Interviewer: An arginine stands on a helix of our target, a peptidyl-prolyl cis-trans isomerase, in a site it shares with aspartates and aromatic rings. The binder is a nanobody, numbered sequentially along its chain.

The target is: MSEALKVEKYHEGTGAPAQAGKTVRVHYTGTLENGQKFDSSRDRGQPIEFPLGVGYVIKGWDEGIAQLRVGDKAKLTVPSHLGYGAAGVPGVIPGGATLIFDVELVDVG

The starting nanobody is: DVQLVESGGGLVQAGGSLRLSCAASGFKVSGYDMYWGRQAPGKGREWVSGISYVGGNTAYASSVKGRFTISRDNAKNTLYLQMNNLKPEDTALYYCAKVDLGMRDGYAYWGQGTQVTVSS

The predicted pose of the binder on its target:
């Protein structure tokens, strides 16, 4: 019924695996299905840092980043129920939007 | 250190105008989506307006659309809210926020706020 999260690794890292409860540092670029960028940590020159697996980030990230190890690069395809849902983000993300994230797991602490 | 300092609030008569400022330090406003929110006495926090850093898209709560304008000046690292045709129901503490998309709904770093009081 609901579409599933898709995780497509395109580069294999050699570092520590992500682990729920640990703090991770992630570079990301988020785009809509039409390719329009809506946010990127690379525009700011710093990865985002958050505790993994505890609901601090959208559900697609908690599930998807948990499958990576440091140095991995992956494309996450996040259906709306694992992202921003029917409401979206006013002026930025339409309601019901599928989100595409190009992510790099930079560190697990 | 991230800091957001709101200013420009005050007492104004209904129908009047105010311009709020949000001076940011510790990050560049050009790299983040930015919001204005408000909290009236005895009520929860209400989202008022947002501006995206990608594309400069603006959005407004229906209660303020057509009367309020969000903008930013990247050279001064400052966010603005121009409030026109103010009404008593606009009376609230107004604060700005730095937003990281990717975070769950509602995550933001908020300032301390500036009081706006609109007399009838």
């Amino acid at each position: 019924m609901s579409e599933a999260l898709k995780v497509e690794k395109y580069h294999e890292g050699t570092g520590a695996p992500a682990q729920a409860g640990k703090t991770v540092r992630v570079h990301y670029t988020g785009t809509l299905e039409n390719g329009q960028k809506f946010d990127s940590s690379r525009d700011r020159g710093q990865p985002i840092e958050f505790p993994l697996g505890v609901g601090y980030v959208i559900k697609g990230w908690d599930e998807g980043i948990a499958q990576l190890r440091v140095g991995d690069k992956a494309k996450l395809t996040v259906p709306s129920h694992l992202g921003y849902g029917a409401a979206g983000v006013p002026g930025v993300i339409p309601g019901g939007a599928t989100l595409i994230f190009d992510v790099e797991l930079v560190d697990v602490g | 250190d991230v800091q957001l300092v709101e200013s420009g609030g005050g007492l104004v008569q209904a129908g009047g105008s105010l311009r709020l400022s949000c001076a940011a330090s510790g990050f560049k406003v050009s790299g983040y989506d930015m919001y204005w929110g408000r909290q009236a006495p005895g009520k929860g926090r209400e989202w008022v307006s947002g501006i995206s850093y990608v594309g400069g898209n603006t959005a407004y709560a229906s209660s303020v659309k057509g009367r309020f304008t969000i903008s930013r000046d990247n050279a001064k690292n400052t966010l603005y809210l121009q409030m026109n045709n103010l009404k008593p129901e606009d009376t609230a503490l107004y604060y700005c926020a730095k937003v990281d998309l990717g975070m769950r709904d509602g995550y933001a770093y908020w300032g301390q706020g500036t009081q706006v009081t609109v007399s009838s």

Designer: Every structure here is predicted, and every verdict on binding is computed from those structures rather than measured.

Interviewer: The binder's Arg104, in CDR3, lies against the target's Gly55, Tyr56 and Val57, hydrogen bonding to the backbone of the first two. Is R104Y bad news for binding?

Designer: Yes, the prediction is worse. Tyrosine keeps only the backbone bond to Tyr56, and the binder's Asn57 loses its bond to target Gly91. A flexible arginine probably follows this loop better than a rigid ring.

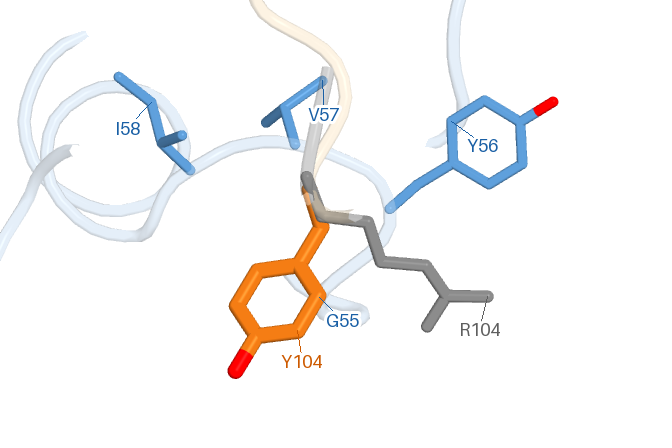
R104Y beside target Gly55, Tyr56, Val57 and Ile58, with the old side chain gray, the new one orange and target residues blue. Throughout, dashed lines are the polar contacts of just the one model drawn; the discussion ignores those that don't recur across predictions.

Interviewer: Tyr53, in CDR2, rests against the target's Asp39 and Asp43, hydrogen bonding to both and to the Ser40 backbone. Gain, loss or no change from Y53N?

Designer: A large predicted loss, with no reliable placement of the binder. Asparagine is polar, but probably too short to span those partners.

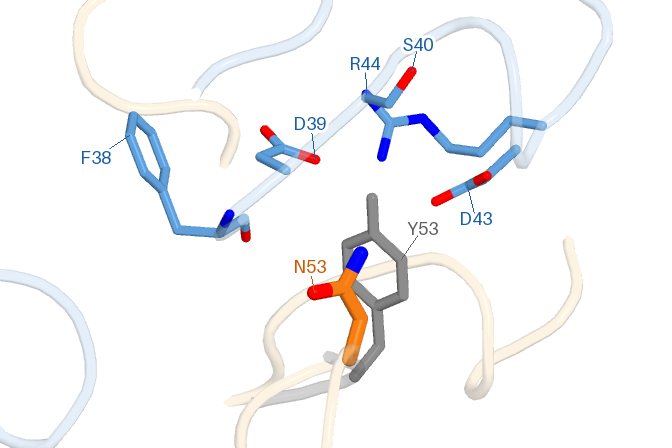
Y53N, laid onto the earlier design's pose, near target Asp39, Ser40 and Asp43.

Interviewer: Tyr32, in CDR1, leans on that helical arginine, the target's Arg44. Does Y32R strengthen or weaken the complex?

Designer: It weakens the modelled complex greatly, and no convincing arrangement emerges. An aromatic face suits arginine, whereas another positive charge may repel it.

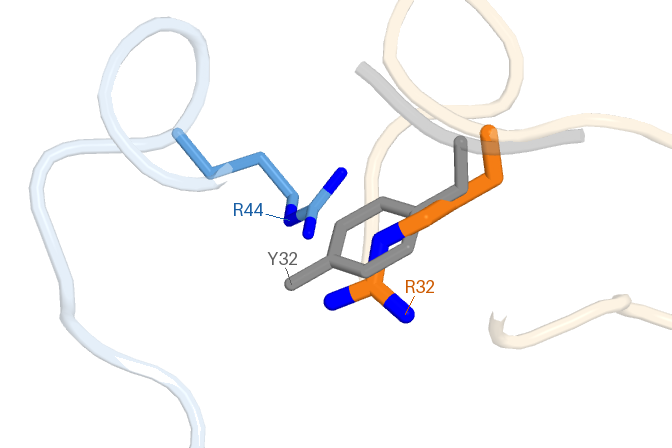
Y32R beside target Arg44.

Interviewer: Gly102, in CDR3, bonds through its backbone to the target's Ile58 and Tyr84. Does G102R lose or gain affinity?

Designer: Neither, as predicted, so glycine stays. Arginine keeps those bonds, forms a salt bridge with target Asp39, hydrogen bonds to Tyr28 and touches Ile48 and Trp61. The binder's Leu101 gains a backbone bond to Tyr84 but stops packing against Asp39. That loss, and the like charge of target Arg44 nearby, may offset the additions.

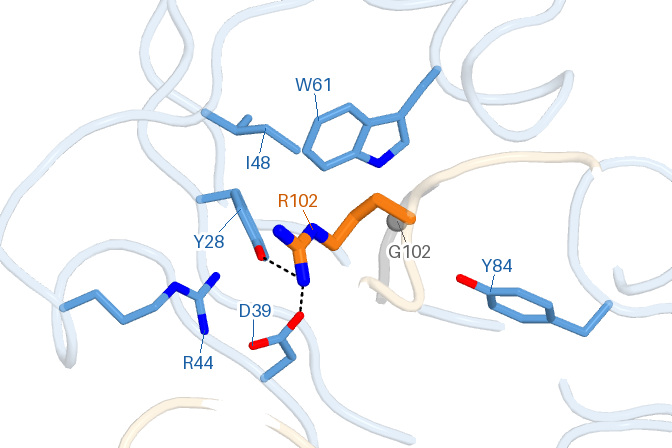
G102R among target Tyr28, Asp39, Arg44, Ile48, Trp61 and Tyr84.

Interviewer: Gly31, in CDR1, makes a backbone hydrogen bond to the target's Arg44. Does G31T raise, lower or preserve binding?

Designer: It raises predicted binding, making this the best design so far. Threonine keeps the bond and also packs against Arg44, probably supplying surface that glycine lacks.

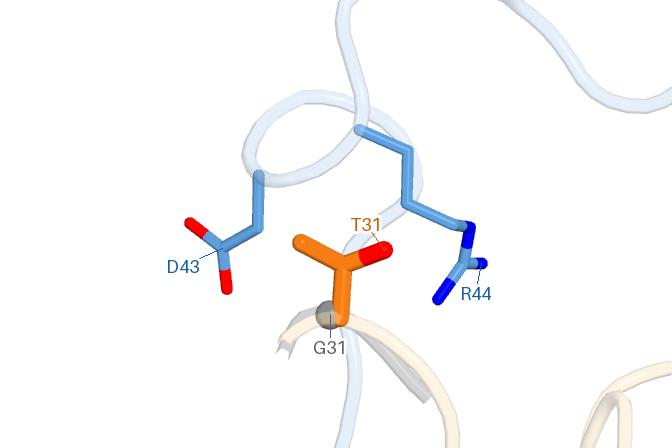
G31T beside target Asp43 and Arg44.

Interviewer: With Thr31 carried forward, Y53A removes the binder's ring from target Asp39, Ser40 and Asp43. How does it rank against the best design so far?

Designer: Far below it in predicted binding, without a dependable pose. A methyl group presumably replaces neither the ring's packing nor the hydroxyl's bonds.

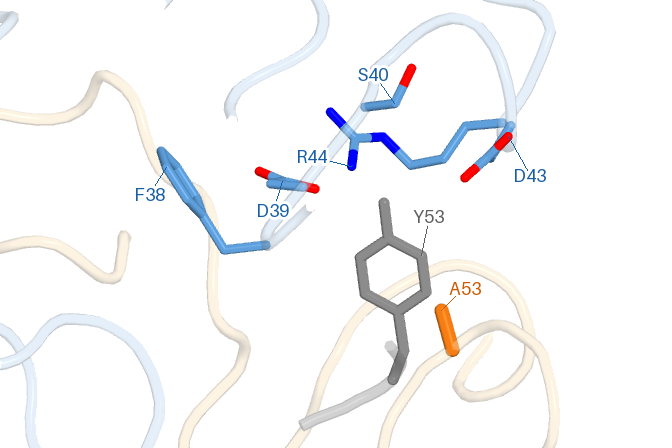
Y53A near target Asp39, Ser40 and Asp43.

Interviewer: Y53R puts a positive charge where that tyrosine meets the two target aspartates. Is that bad news?

Designer: Yes, computed binding is far worse, and the binder's position is uncertain. Opposite charge apparently cannot substitute for tyrosine's shape and bonding geometry.

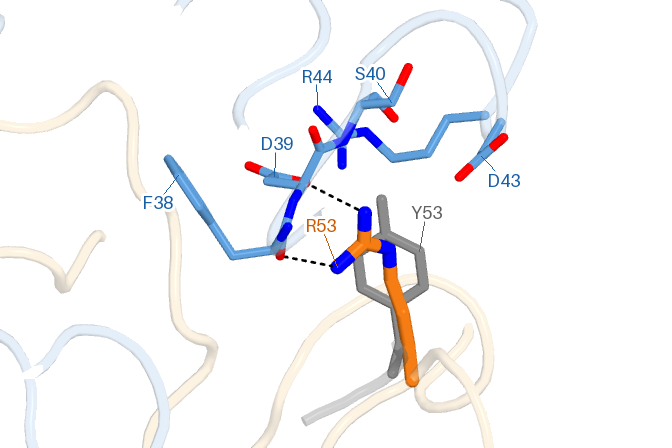
Y53R near target Asp39, Asp43 and Arg44.

Interviewer: Tyr107, in CDR3, sits against the target's Tyr56. Gain, loss or no change from Y107R?

Designer: Essentially no predicted change, and the replacement is not kept. Arginine finds no lasting partner on the target, which suggests the ring contact contributes little.

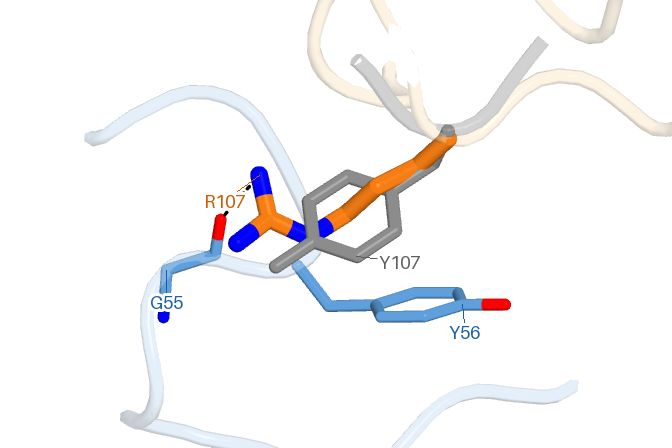
Y107R near target Gly55 and Tyr56.

Interviewer: Y53M exchanges the binder's tyrosine at target Asp39, Ser40 and Asp43 for a flexible, nonpolar chain. Does it strengthen or weaken the complex?

Designer: It weakens it sharply in the prediction, leaving no trustworthy structure. Methionine offers bulk but no hydroxyl, probably a poor match for this polar patch.

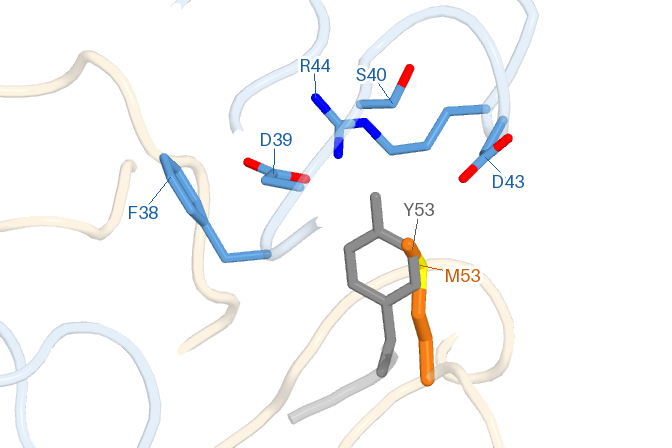
Y53M near target Asp39, Ser40 and Asp43.

Interviewer: Val54, in CDR2, nestles against the target's Lys37 and Phe38. Does V54H lose or gain affinity?

Designer: It is expected to lose a great deal. There is no clear pose to inspect, but a larger, more polar ring may not fit where valine does.

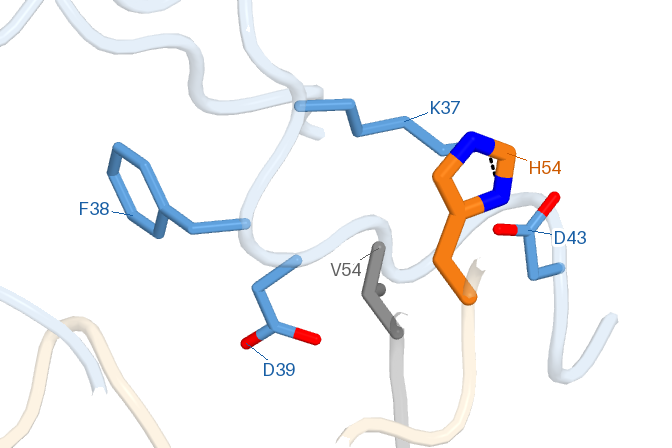
V54H beside target Lys37 and Phe38.

Interviewer: In the best design so far, Asp100 of CDR3 forms a salt bridge with target Arg44, hydrogen bonds to Tyr28 and lies near the like-charged Asp39. Does D100F raise, lower or preserve binding?

Designer: It roughly preserves modelled binding, so aspartate stays. Phenylalanine meets the target's Ile48 and Trp61, while the binder's Leu101 picks up target Val92. Nonpolar packing and relief from repulsion plausibly make up for the lost polar bonds.

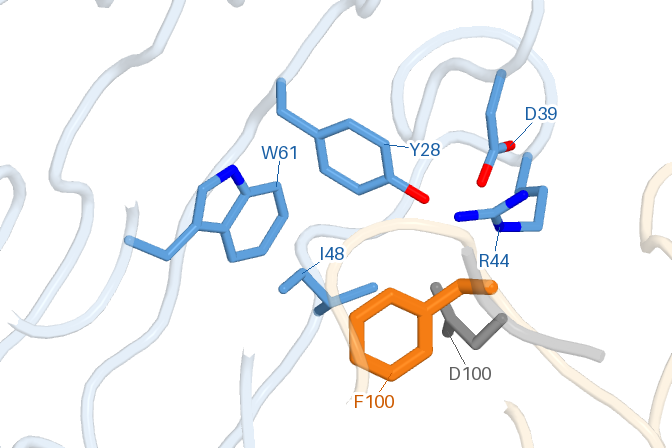
D100F among target Tyr28, Asp39, Arg44, Ile48 and Trp61.

Interviewer: The binder's Thr31 touches target Arg44 and bonds to it through the backbone. Where does T31W rank against the best design so far?

Designer: Far below, by prediction, with no settled binding mode. There seems to be room beside Arg44 for threonine but not for a bulky indole.

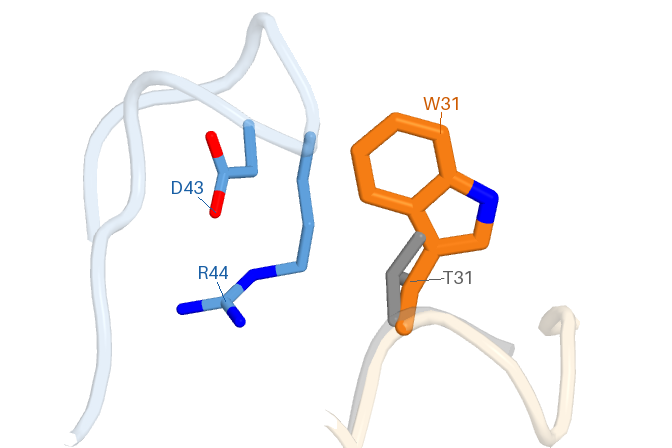
T31W beside target Asp43 and Arg44.

Interviewer: G102R comes up again, now alongside Thr31, where the glycine's only contact is a backbone bond to target Ile58. Is it bad news?

Designer: Neither good nor bad in the prediction, and glycine remains. Arginine keeps that bond, pairs with target Asp39, bonds to Tyr28 and Tyr84, and reaches Trp61 and Phe101. The binder's Leu101 again loses its packing against Asp39. The cost of burying a charge may cancel the new contacts.

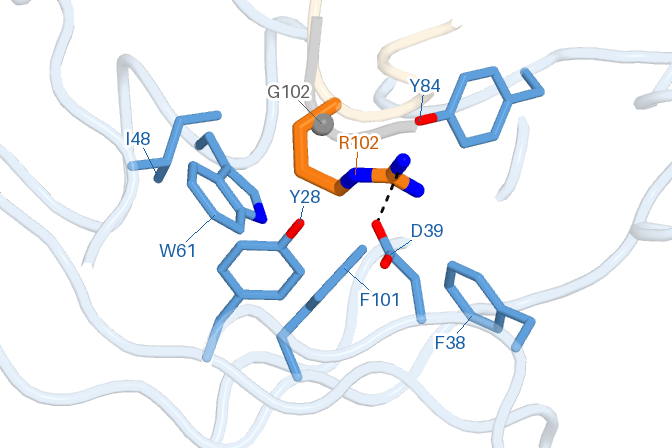
G102R among target Tyr28, Asp39, Trp61, Tyr84 and Phe101.

Interviewer: Y53N also returns with Thr31 present, replacing the tyrosine that bonds to target Asp39, Ser40 and Asp43. Gain, loss or no change?

Designer: Again a large computed loss, and no credible docking. Threonine in CDR1 apparently cannot compensate for the missing tyrosine.

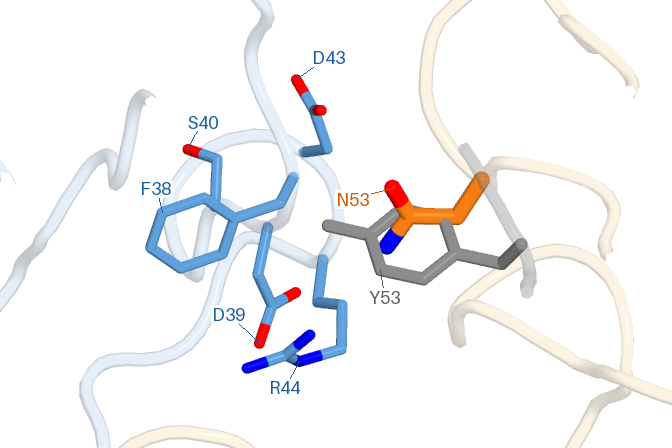
Y53N near target Asp39, Ser40 and Asp43.

Interviewer: Met103, in CDR3, lies against the target's Ile48 and Tyr56. Does M103R strengthen or weaken the complex?

Designer: It weakens the predicted complex. Arginine touches and hydrogen bonds to Tyr56 and makes a backbone bond to target Tyr84, but leaves Ile48, while the binder's Tyr107 loses Tyr56. Nonpolar Ile48 probably prefers methionine as a neighbour.

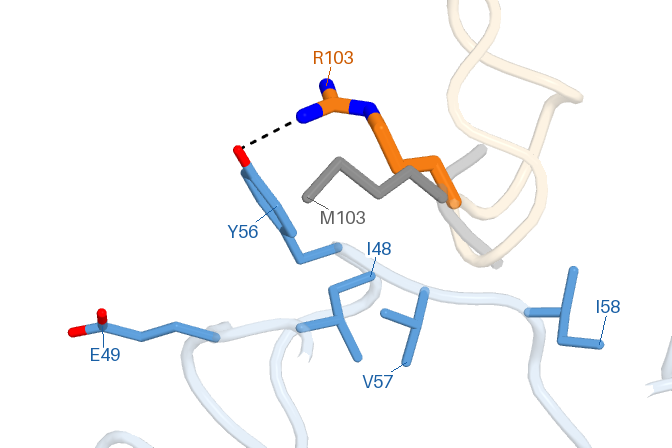
M103R near target Ile48 and Tyr56.

Interviewer: D100E lengthens the binder's aspartate, which pairs with target Arg44, bonds to Tyr28 and sits close to Asp39. Does the design lose or gain affinity?

Designer: It gains a great deal of predicted affinity, and the replacement is kept. Glutamate holds the salt bridge, packs against target Ile48 and no longer crowds Asp39. The Tyr28 bond goes, as do the contacts of binder Met103 and Tyr107 with target Tyr56. The extra carbon probably lets the charge reach Arg44 with less repulsion.

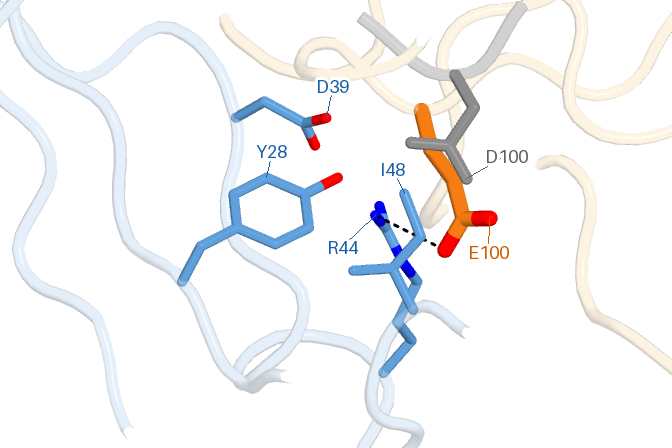
D100E among target Tyr28, Asp39, Arg44 and Ile48.

Interviewer: Which design is best overall?

Designer: The one carrying G31T and D100E. It is predicted to bind far better than the start, with a confidently modelled interface.

Its sequence is: DVQLVESGGGLVQAGGSLRLSCAASGFKVSTYDMYWGRQAPGKGREWVSGISYVGGNTAYASSVKGRFTISRDNAKNTLYLQMNNLKPEDTALYYCAKVELGMRDGYAYWGQGTQVTVSS

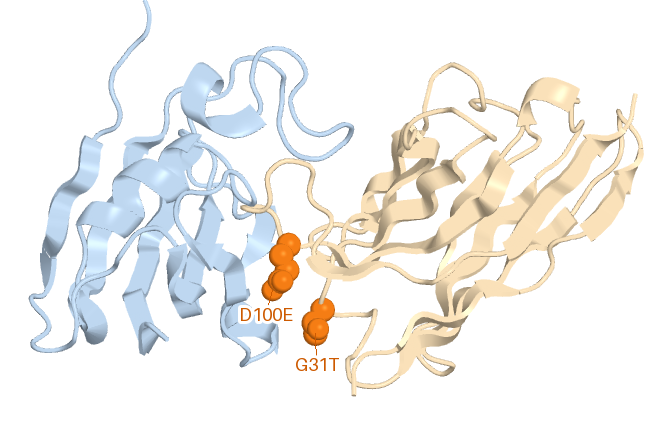
The whole final complex, with the target pale blue, the binder pale orange and the side chains from G31T and D100E as orange spheres.

Interviewer: What does this target want from a binder?

Designer: The predictions favor surrounding the target's Arg44 with a small threonine at binder position 31, an aromatic tyrosine at 32 and a glutamate at 100. In CDR2 they favor Tyr53 against target Asp39, Ser40 and Asp43, where asparagine, alanine, arginine and methionine all fare far worse, and compact Val54 against target Lys37 and Phe38. In CDR3 they favor nonpolar Met103 on target Ile48, and Arg104 along the target's Tyr56 and Val57. Binder positions 102 and 107 tolerate arginine without benefit.

They disfavor tryptophan at binder position 31, histidine at 54, tyrosine at 104 and arginine at 32 or 103. Extra contacts alone do not ensure better predicted binding; size and the placement of charge seem to matter more.